A proline set among three aspartates, on a short and very acidic loop, is the landmark of this site. The target is a TRAM domain-containing protein from a Dehalococcoidia bacterium, and the binder is a nanobody. None of these binders has been made or assayed, so every structure and binding effect is a prediction.

Target sequence: MEAILAAAEPYEIHGTRFFRIAWVTADDPDKVSQGRVAREGMYANPQPGDRVEIRVLLGVIDSVTKVEPAKDV

Starting nanobody: QVQLQESGGGLVQAGGSLRLSCAVSGSSVGIAAMGWYRQAPGKQREFVASISRSGDTYYRDSVKGRFTISRDNAKNTVYLQMNSLKPEDTAVYYCNALRFTRRALTNIESYWGQGTQVTVSS

Folding the sequences together gives this model.
């Protein structure tokens, strides 16, 4: 699903690294969703406001990838 | 508290241009992104463009190359330059701000302006 990343906070459980993330779907910024993704499923240097593609597999966030921004002059 | 005020809408011939403005008042601390949405009569509201705090921009495919979102931090204002307008662009355009406070992830707030009408005639 395509979303806007609102927050991404790193944390660790038993040596495994995660991000706790919050997002809104691109077409509905009024509904905030939250979840977690393993560090290897997150792109480098996530920033608030990034446009992302969130893959969910069996109710679990499998990956978060950054949508390439448009180039402005 | 964040307040958003849109301006710049109006009636324009197909192929014409308009620039929308969204002035932000109140605290801008924690705004992660600002964007433009539109809603035509009888349709769902749809994403048009957004600009992140870092300045990255994103567009709906149907407006890419025609619309440009930009920000003037000194004036605390976000703009949408709309070129090559088509009748299908006719809608009420809304400014949105997503605000995040770092005290809790559940403190993400969405703020909306009142909307500005854009009408593109053939």
């Amino acid at each position: 699903m395509e979303a806007i990343l609102a927050a991404a906070e790193p944390y660790e459980i038993h040596g495994t690294r995660f991000f706790r993330i919050a997002w809104v779907t691109a077409d509905d910024p009024d509904k905030v969703s939250q979840g977690r993704v393993a560090r290897e499923g997150m792109y480098a240097n996530p920033q608030p406001g990034d446009r992302v593609e969130i893959r969910v597999l069996l109710g679990v966030i499998d990956s978060v990838t950054k949508v390439e921004p448009a180039k402005d002059v | 508290q964040v307040q958003l005020q849109e301006s710049g809408g109006g009636l324009v011939q197909a192929g014409g241009s308009l620039r929308l403005s969204c002035a932000v008042s109140g605290s801008s601390v924690g705004i992660a992104a600002m964007g433009w949405y539109r809603q035509a009569p009888g349709k769902q509201r749809e994403f048009v463009a957004s600009i992140s705090r870092s300045g990255d921009t994103y567009y709906r495919d149907s407006v890419k190359g025609r619309f440009t979102i930009s920000r003037d931090n000194a004036k605390n204002t976000v703009y949408l330059q709309m070129n090559s307008l088509k009748p299908e662009d006719t809608a009420v355009y809304y400014c949105n701000a997503l605000r995040f406070t770092r005290r809790a992830l559940t403190n993400i707030e969405s703020y909306w302006g009142q909307g500005t009408q854009v009408t593109v005639s053939s």

Numbering runs sequentially along each chain, not by an antibody scheme. In the starting model, the binder's framework and CDR3 surround that proline, target P29, and its neighbor D30. CDR3 also covers a nonpolar strand surface, while CDR2 lies along target G49 to R51 and the C-terminal tail. Each mutant is compared with the parent sequence, meaning the best design so far.

The first swap is N96R, at a CDR3 asparagine resting against target P29. In the prediction, this mutant seems to bind less strongly than the parent sequence. It has no dependable placement on the target, so crowding of the proline by the long arginine is only a guess.

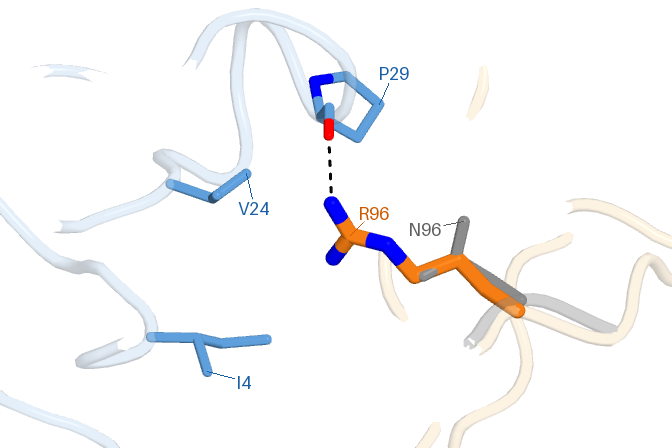
N96R near target I4, V24 and P29, with the old side chain in gray, the new one in orange and target residues in blue. These views use one predicted model apiece and draw its polar contacts as dashes; some don't hold up in repeat predictions, and the text doesn't count them.

D56V replaces a CDR2 aspartate that forms a salt bridge with target K66, touches P69 and sits near the like charge of D50. Compared with the parent sequence, the mutant shows a predicted loss of affinity. Its binding mode is uncertain, but valine may be a poor match for such charged surroundings.

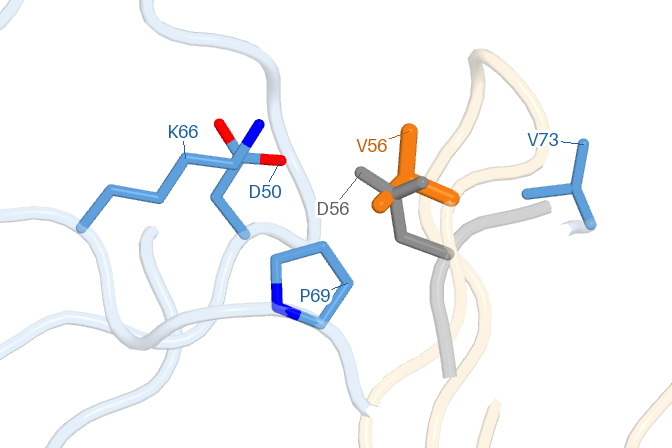
D56V beside target D50, K66 and P69.

F100R changes a CDR3 phenylalanine lying against target A7. This mutant is predicted to outperform the parent sequence, and the swap is carried forward. R100 forms a salt bridge with target E9, the likely source of the gain. Elsewhere, binder A32 reaches target A6, binder T106 meets target Q34, and binder R53 makes a backbone hydrogen bond with target P48.

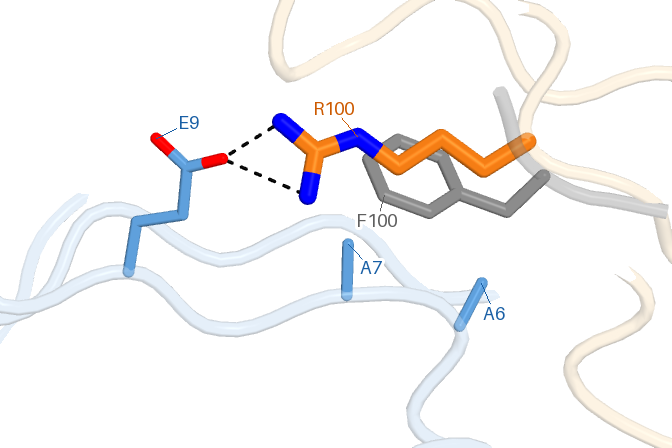
F100R with target A6, A7 and E9.

T57S and Y59W come together in CDR2, where T57 bonds backbone to backbone with target A70 and Y59 leans on the same alanine. The model suggests that affinity stays about where it was, so the parent sequence stands. Both contacts survive, which makes sense: a backbone bond needs no particular side chain, and one aromatic ring can stand in for another.

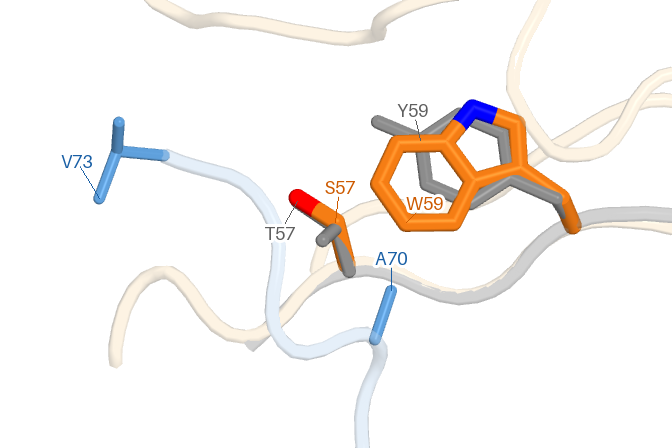
T57S and Y59W next to target A70 and V73.

S52L alters a CDR2 serine that sits against target G49. The modelled mutant appears to bind more weakly than the parent sequence. The nanobody docks differently, with L52 on target A22, V32 and Q34. A target glycine allows a very close approach, which probably leaves no room for leucine in the original arrangement.

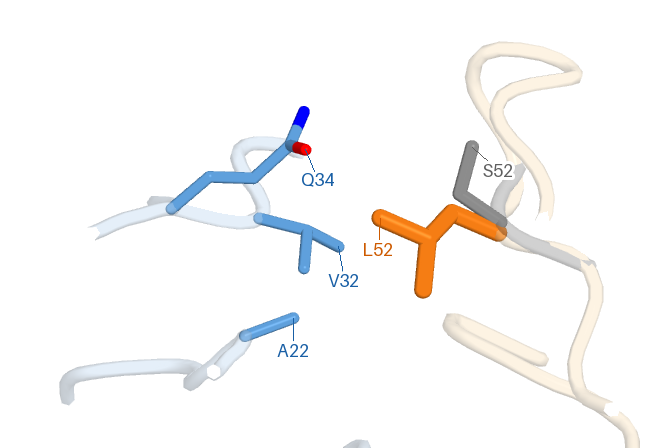
S52L with target A22, V32 and Q34, the parent overlaid on the mutant's pose.

S52R is paired with S110I, changing both the serine on target G49 and a CDR3 serine that hydrogen bonds to target D30. Relative to the parent sequence, predicted affinity falls sharply. No convincing complex emerges. Bulk at position 52 is a plausible cause, though the two swaps cannot be separated here.

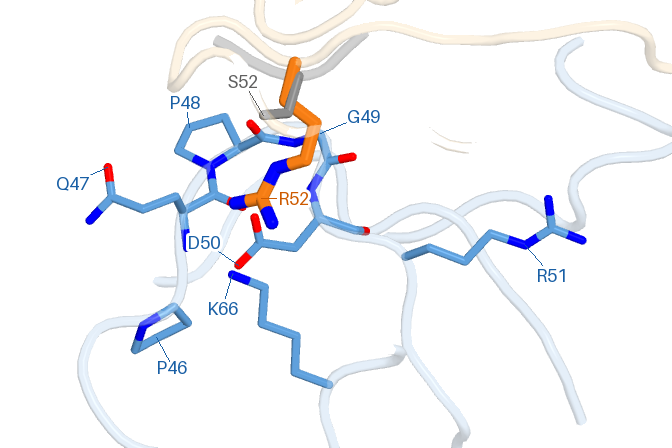
S52R overlaid on the parent's pose, near target P48, G49, D50 and R51.

D56K and I108L alter the aspartate between target D50 and K66 and a CDR3 isoleucine resting on target A6 and V32. This mutant is predicted to underperform the parent sequence by a wide margin, and it cannot be placed reliably. Lysine might repel target K66, or leucine's different branching might fit the strands poorly.

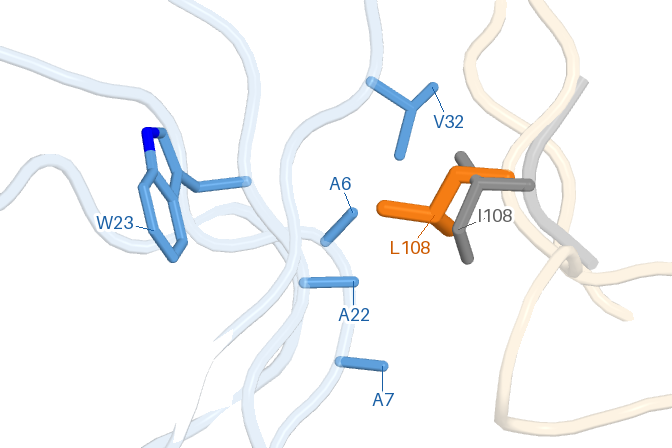
I108L overlaid on the parent's pose, near target A6, A22 and V32.

T57I and S110H change the backbone partner of target A70 and the serine bonded to target D30. The model suggests that the pair leaves affinity far lower than before. I57 keeps its backbone bond, while H110 touches target V24, P29 and D30 and bonds to the P29 backbone instead of D30. Binder N96 loses target P29 and binder R53 loses its bond to target P48, so the larger side chains may be nudging the interface out of position.

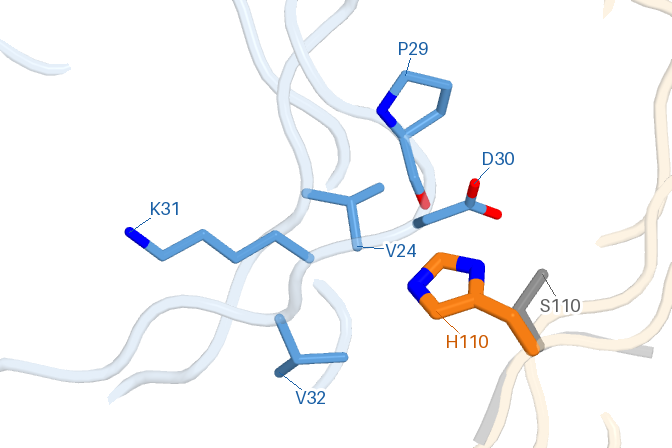
S110H among target V24, P29, D30 and V32.

L98E swaps a CDR3 leucine in contact with target V24 and P29. The mutant seems, by computation, to bind far less strongly than the parent sequence. There is no trustworthy pose, but burying a carboxylate against nonpolar residues, close to an acidic loop, is likely to be costly.

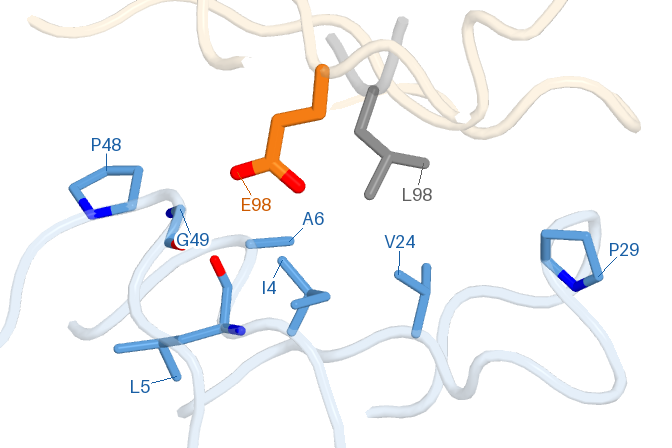
L98E facing target I4, A6, V24 and P29.

Y59G removes the tyrosine ring that leans on target A70. Against the parent sequence, the mutant shows a predicted gain in affinity, and Y59G is kept alongside F100R. G59 only grazes target A70 and V73, but binder T57 now bonds to the backbone of target V73, and binder G65 makes a backbone bond with target D72. Removing the ring probably lets the tail settle against the nanobody, which neither tyrosine nor tryptophan seems to allow.

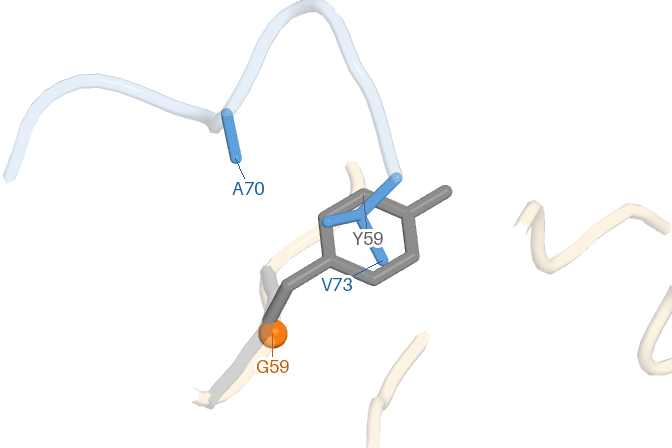
Y59G beside target A70 and V73.

Y58F takes the hydroxyl off a CDR2 tyrosine that contacts target D50, R51 and P69 and hydrogen bonds to the R51 backbone. The mutant is predicted to fall far short of the parent sequence. The nanobody shifts to another pose, putting F58 against target A7, R20, A22 and Q34. Since only the hydroxyl differs, it likely helps hold CDR2 in its original place.

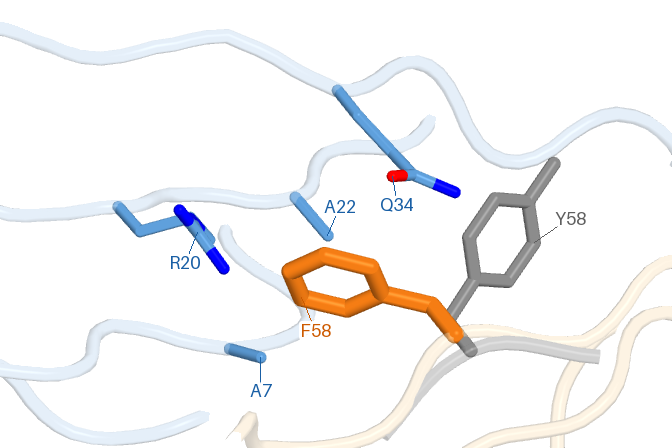
Y58F with target A7, R20, A22 and Q34, the parent overlaid on the mutant's pose.

S110R changes, on its own, the serine that touches and bonds to target D30. The model puts affinity about level with that of the parent sequence, and the swap is not kept. R110 lies along target P29, D30 and V32, with no salt bridge. Added packing may offset the lost hydrogen bond, and size alone does not appear to be a problem here.

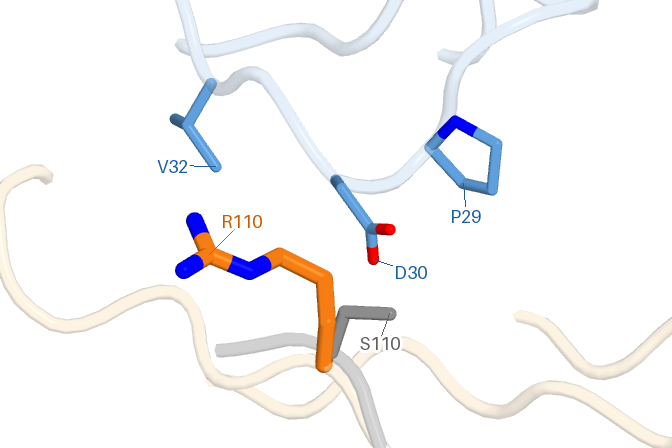
S110R along target P29, D30 and V32.

Y58K puts a lysine in place of the tyrosine nestled against target D50, R51 and P69. The modelled mutant appears to bind much more weakly than the parent sequence, and it finds no well-defined position. Lysine lacks both ring and hydroxyl, and it would probably bring a positive charge close to target R51.

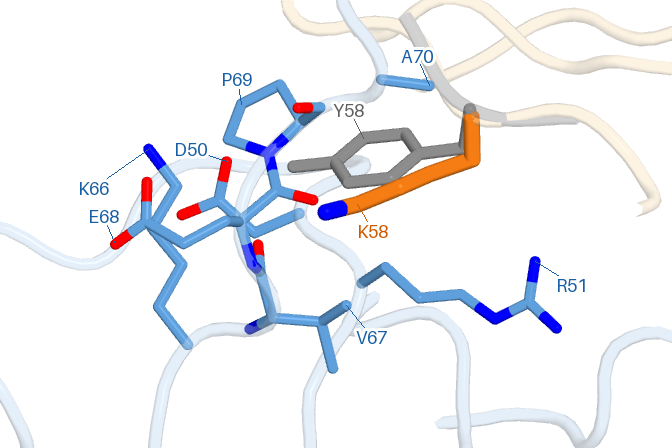
Y58K overlaid on the parent's pose, near target D50, R51 and P69.

S52T adds a methyl group to the serine facing target G49. Compared with the parent sequence, the mutant loses predicted affinity. T52 still touches G49, but binder A32 loses its contact with target A6 and its backbone bond to G49. As with leucine and perhaps arginine, the likely trouble is too much side chain in a tight space.

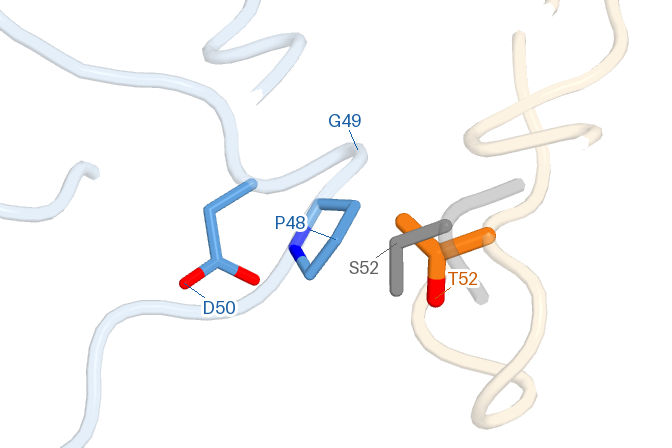
S52T against target P48, G49 and D50.

S54G and L98V trim a CDR2 serine that only brushes target P48 and D50, and the leucine on target V24 and P29. The mutant is predicted to outperform the parent sequence, and both swaps are carried forward. G54 makes no lasting contact, V98 keeps target V24, binder I108 gains target A22 and binder Y37 gains target D27. Meanwhile, binder D56 loses its salt bridge and binder R53 its backbone bond. These mixed changes do not clearly explain the gain, and neither swap can take the credit alone.

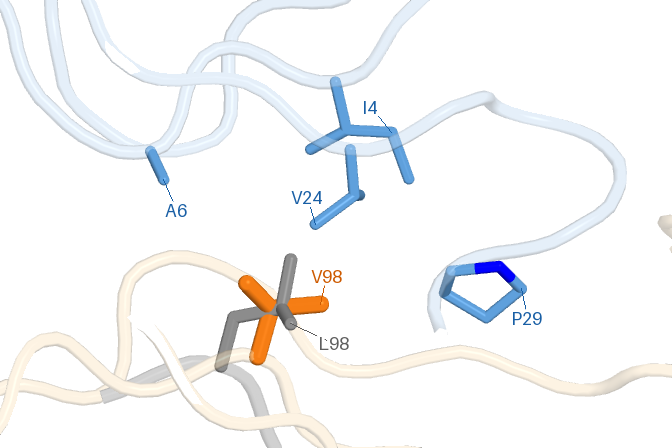
L98V with target I4, A6, V24 and P29.

A33L and T106S alter two light contacts: CDR1 A33 with target I4 and G49, and CDR3 T106 with target Q34. The model suggests that affinity ends up much lower than before. L33 presses on I4 and G49, while S106 still only skims Q34. Binder D56 regains its salt bridge, but binder A32, R53 and V98 lose their packing on target A6, P48 and V24, respectively. Leucine may wedge the surfaces apart, although its effect is not isolated.

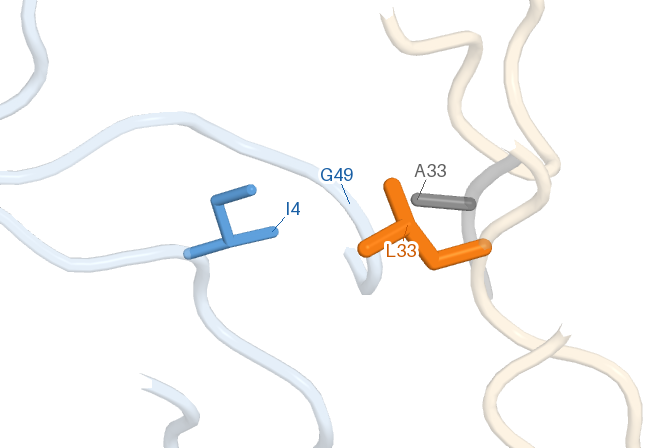
A33L beside target I4 and G49.

D56K and Y58F are combined, at an aspartate now near target D50 and P69 and a tyrosine resting on target R51 and P69. In the prediction, this mutant seems to bind far less strongly than the parent sequence. Its placement is unresolved. Y58F alone carried a large penalty in an earlier parent, so this says little about the lysine.

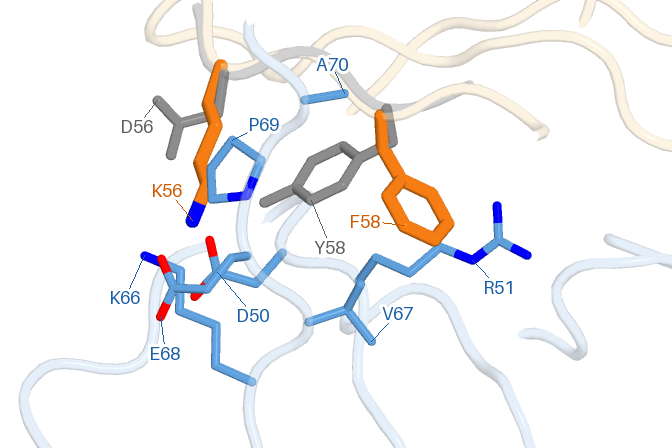
D56K and Y58F overlaid on the parent's pose, near target D50, R51, K66 and P69.

A33L is paired with I108V, changing the alanine near target I4 and G49 and the isoleucine covering target A6, A22 and V32. Next to the parent sequence, the mutant shows a large predicted loss of affinity, with no reliable structure to inspect. Both mutants containing A33L fare badly, which casts suspicion on it, but valine may also underfill the nonpolar patch.

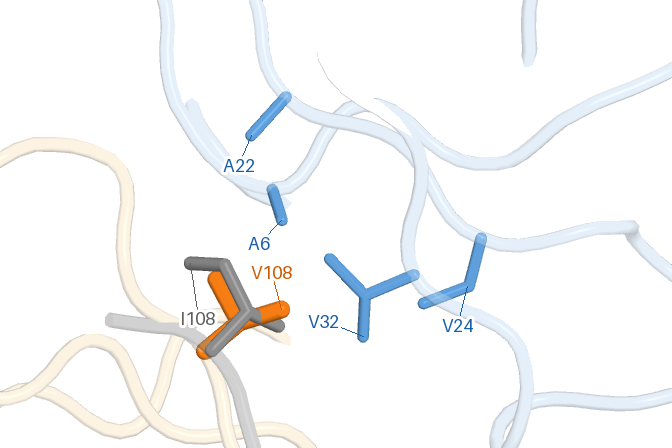
I108V over target A6, A22, V24 and V32.

The best design overall carries S54G, Y59G, L98V and F100R. It is predicted to bind far better than the starting nanobody, and its interface is modelled with confidence.

Final sequence: QVQLQESGGGLVQAGGSLRLSCAVSGSSVGIAAMGWYRQAPGKQREFVASISRGGDTYGRDSVKGRFTISRDNAKNTVYLQMNSLKPEDTAVYYCNAVRRTRRALTNIESYWGQGTQVTVSS

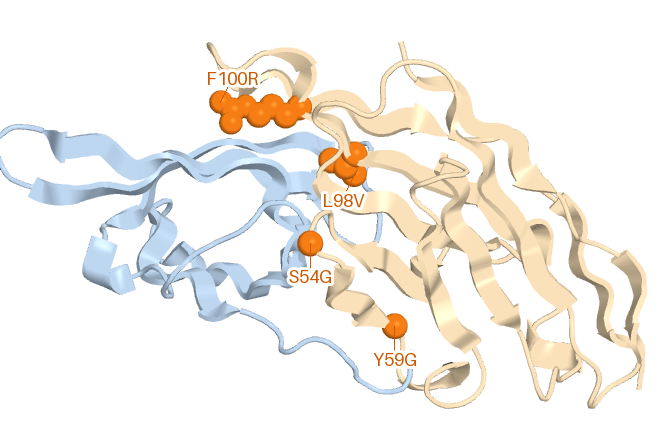
The final complex, with the target in pale blue, the binder in pale orange and the side chains that differ from the start as orange spheres.

So what does this target want? On the strand surface, the predictions favor moderately sized nonpolar side chains: binder V98 on target V24, and binder I108 on target A6, A22 and V32. At its edge they favor an arginine at binder position 100 to pair with target E9. The acidic loop around target P29 is held by binder Y37, R45, N96, S110 and W112, which supply aromatic packing, positive charge and hydrogen bonds. The three framework residues in that set are never varied, so their roles rest on the modelled contacts alone.

In CDR2, the predictions favor a small serine at 52 against target G49, a tyrosine with its hydroxyl at 58, and a glycine at 59, which apparently leaves room for the target's tail to bond with binder T57 and G65. Glycine at 54 is supported only together with V98, and no replacement tried improves on aspartate at 56. The models argue against enlarging binder position 52 and probably 33, putting arginine at 96 or glutamate at 98, and giving up the tyrosine at 58.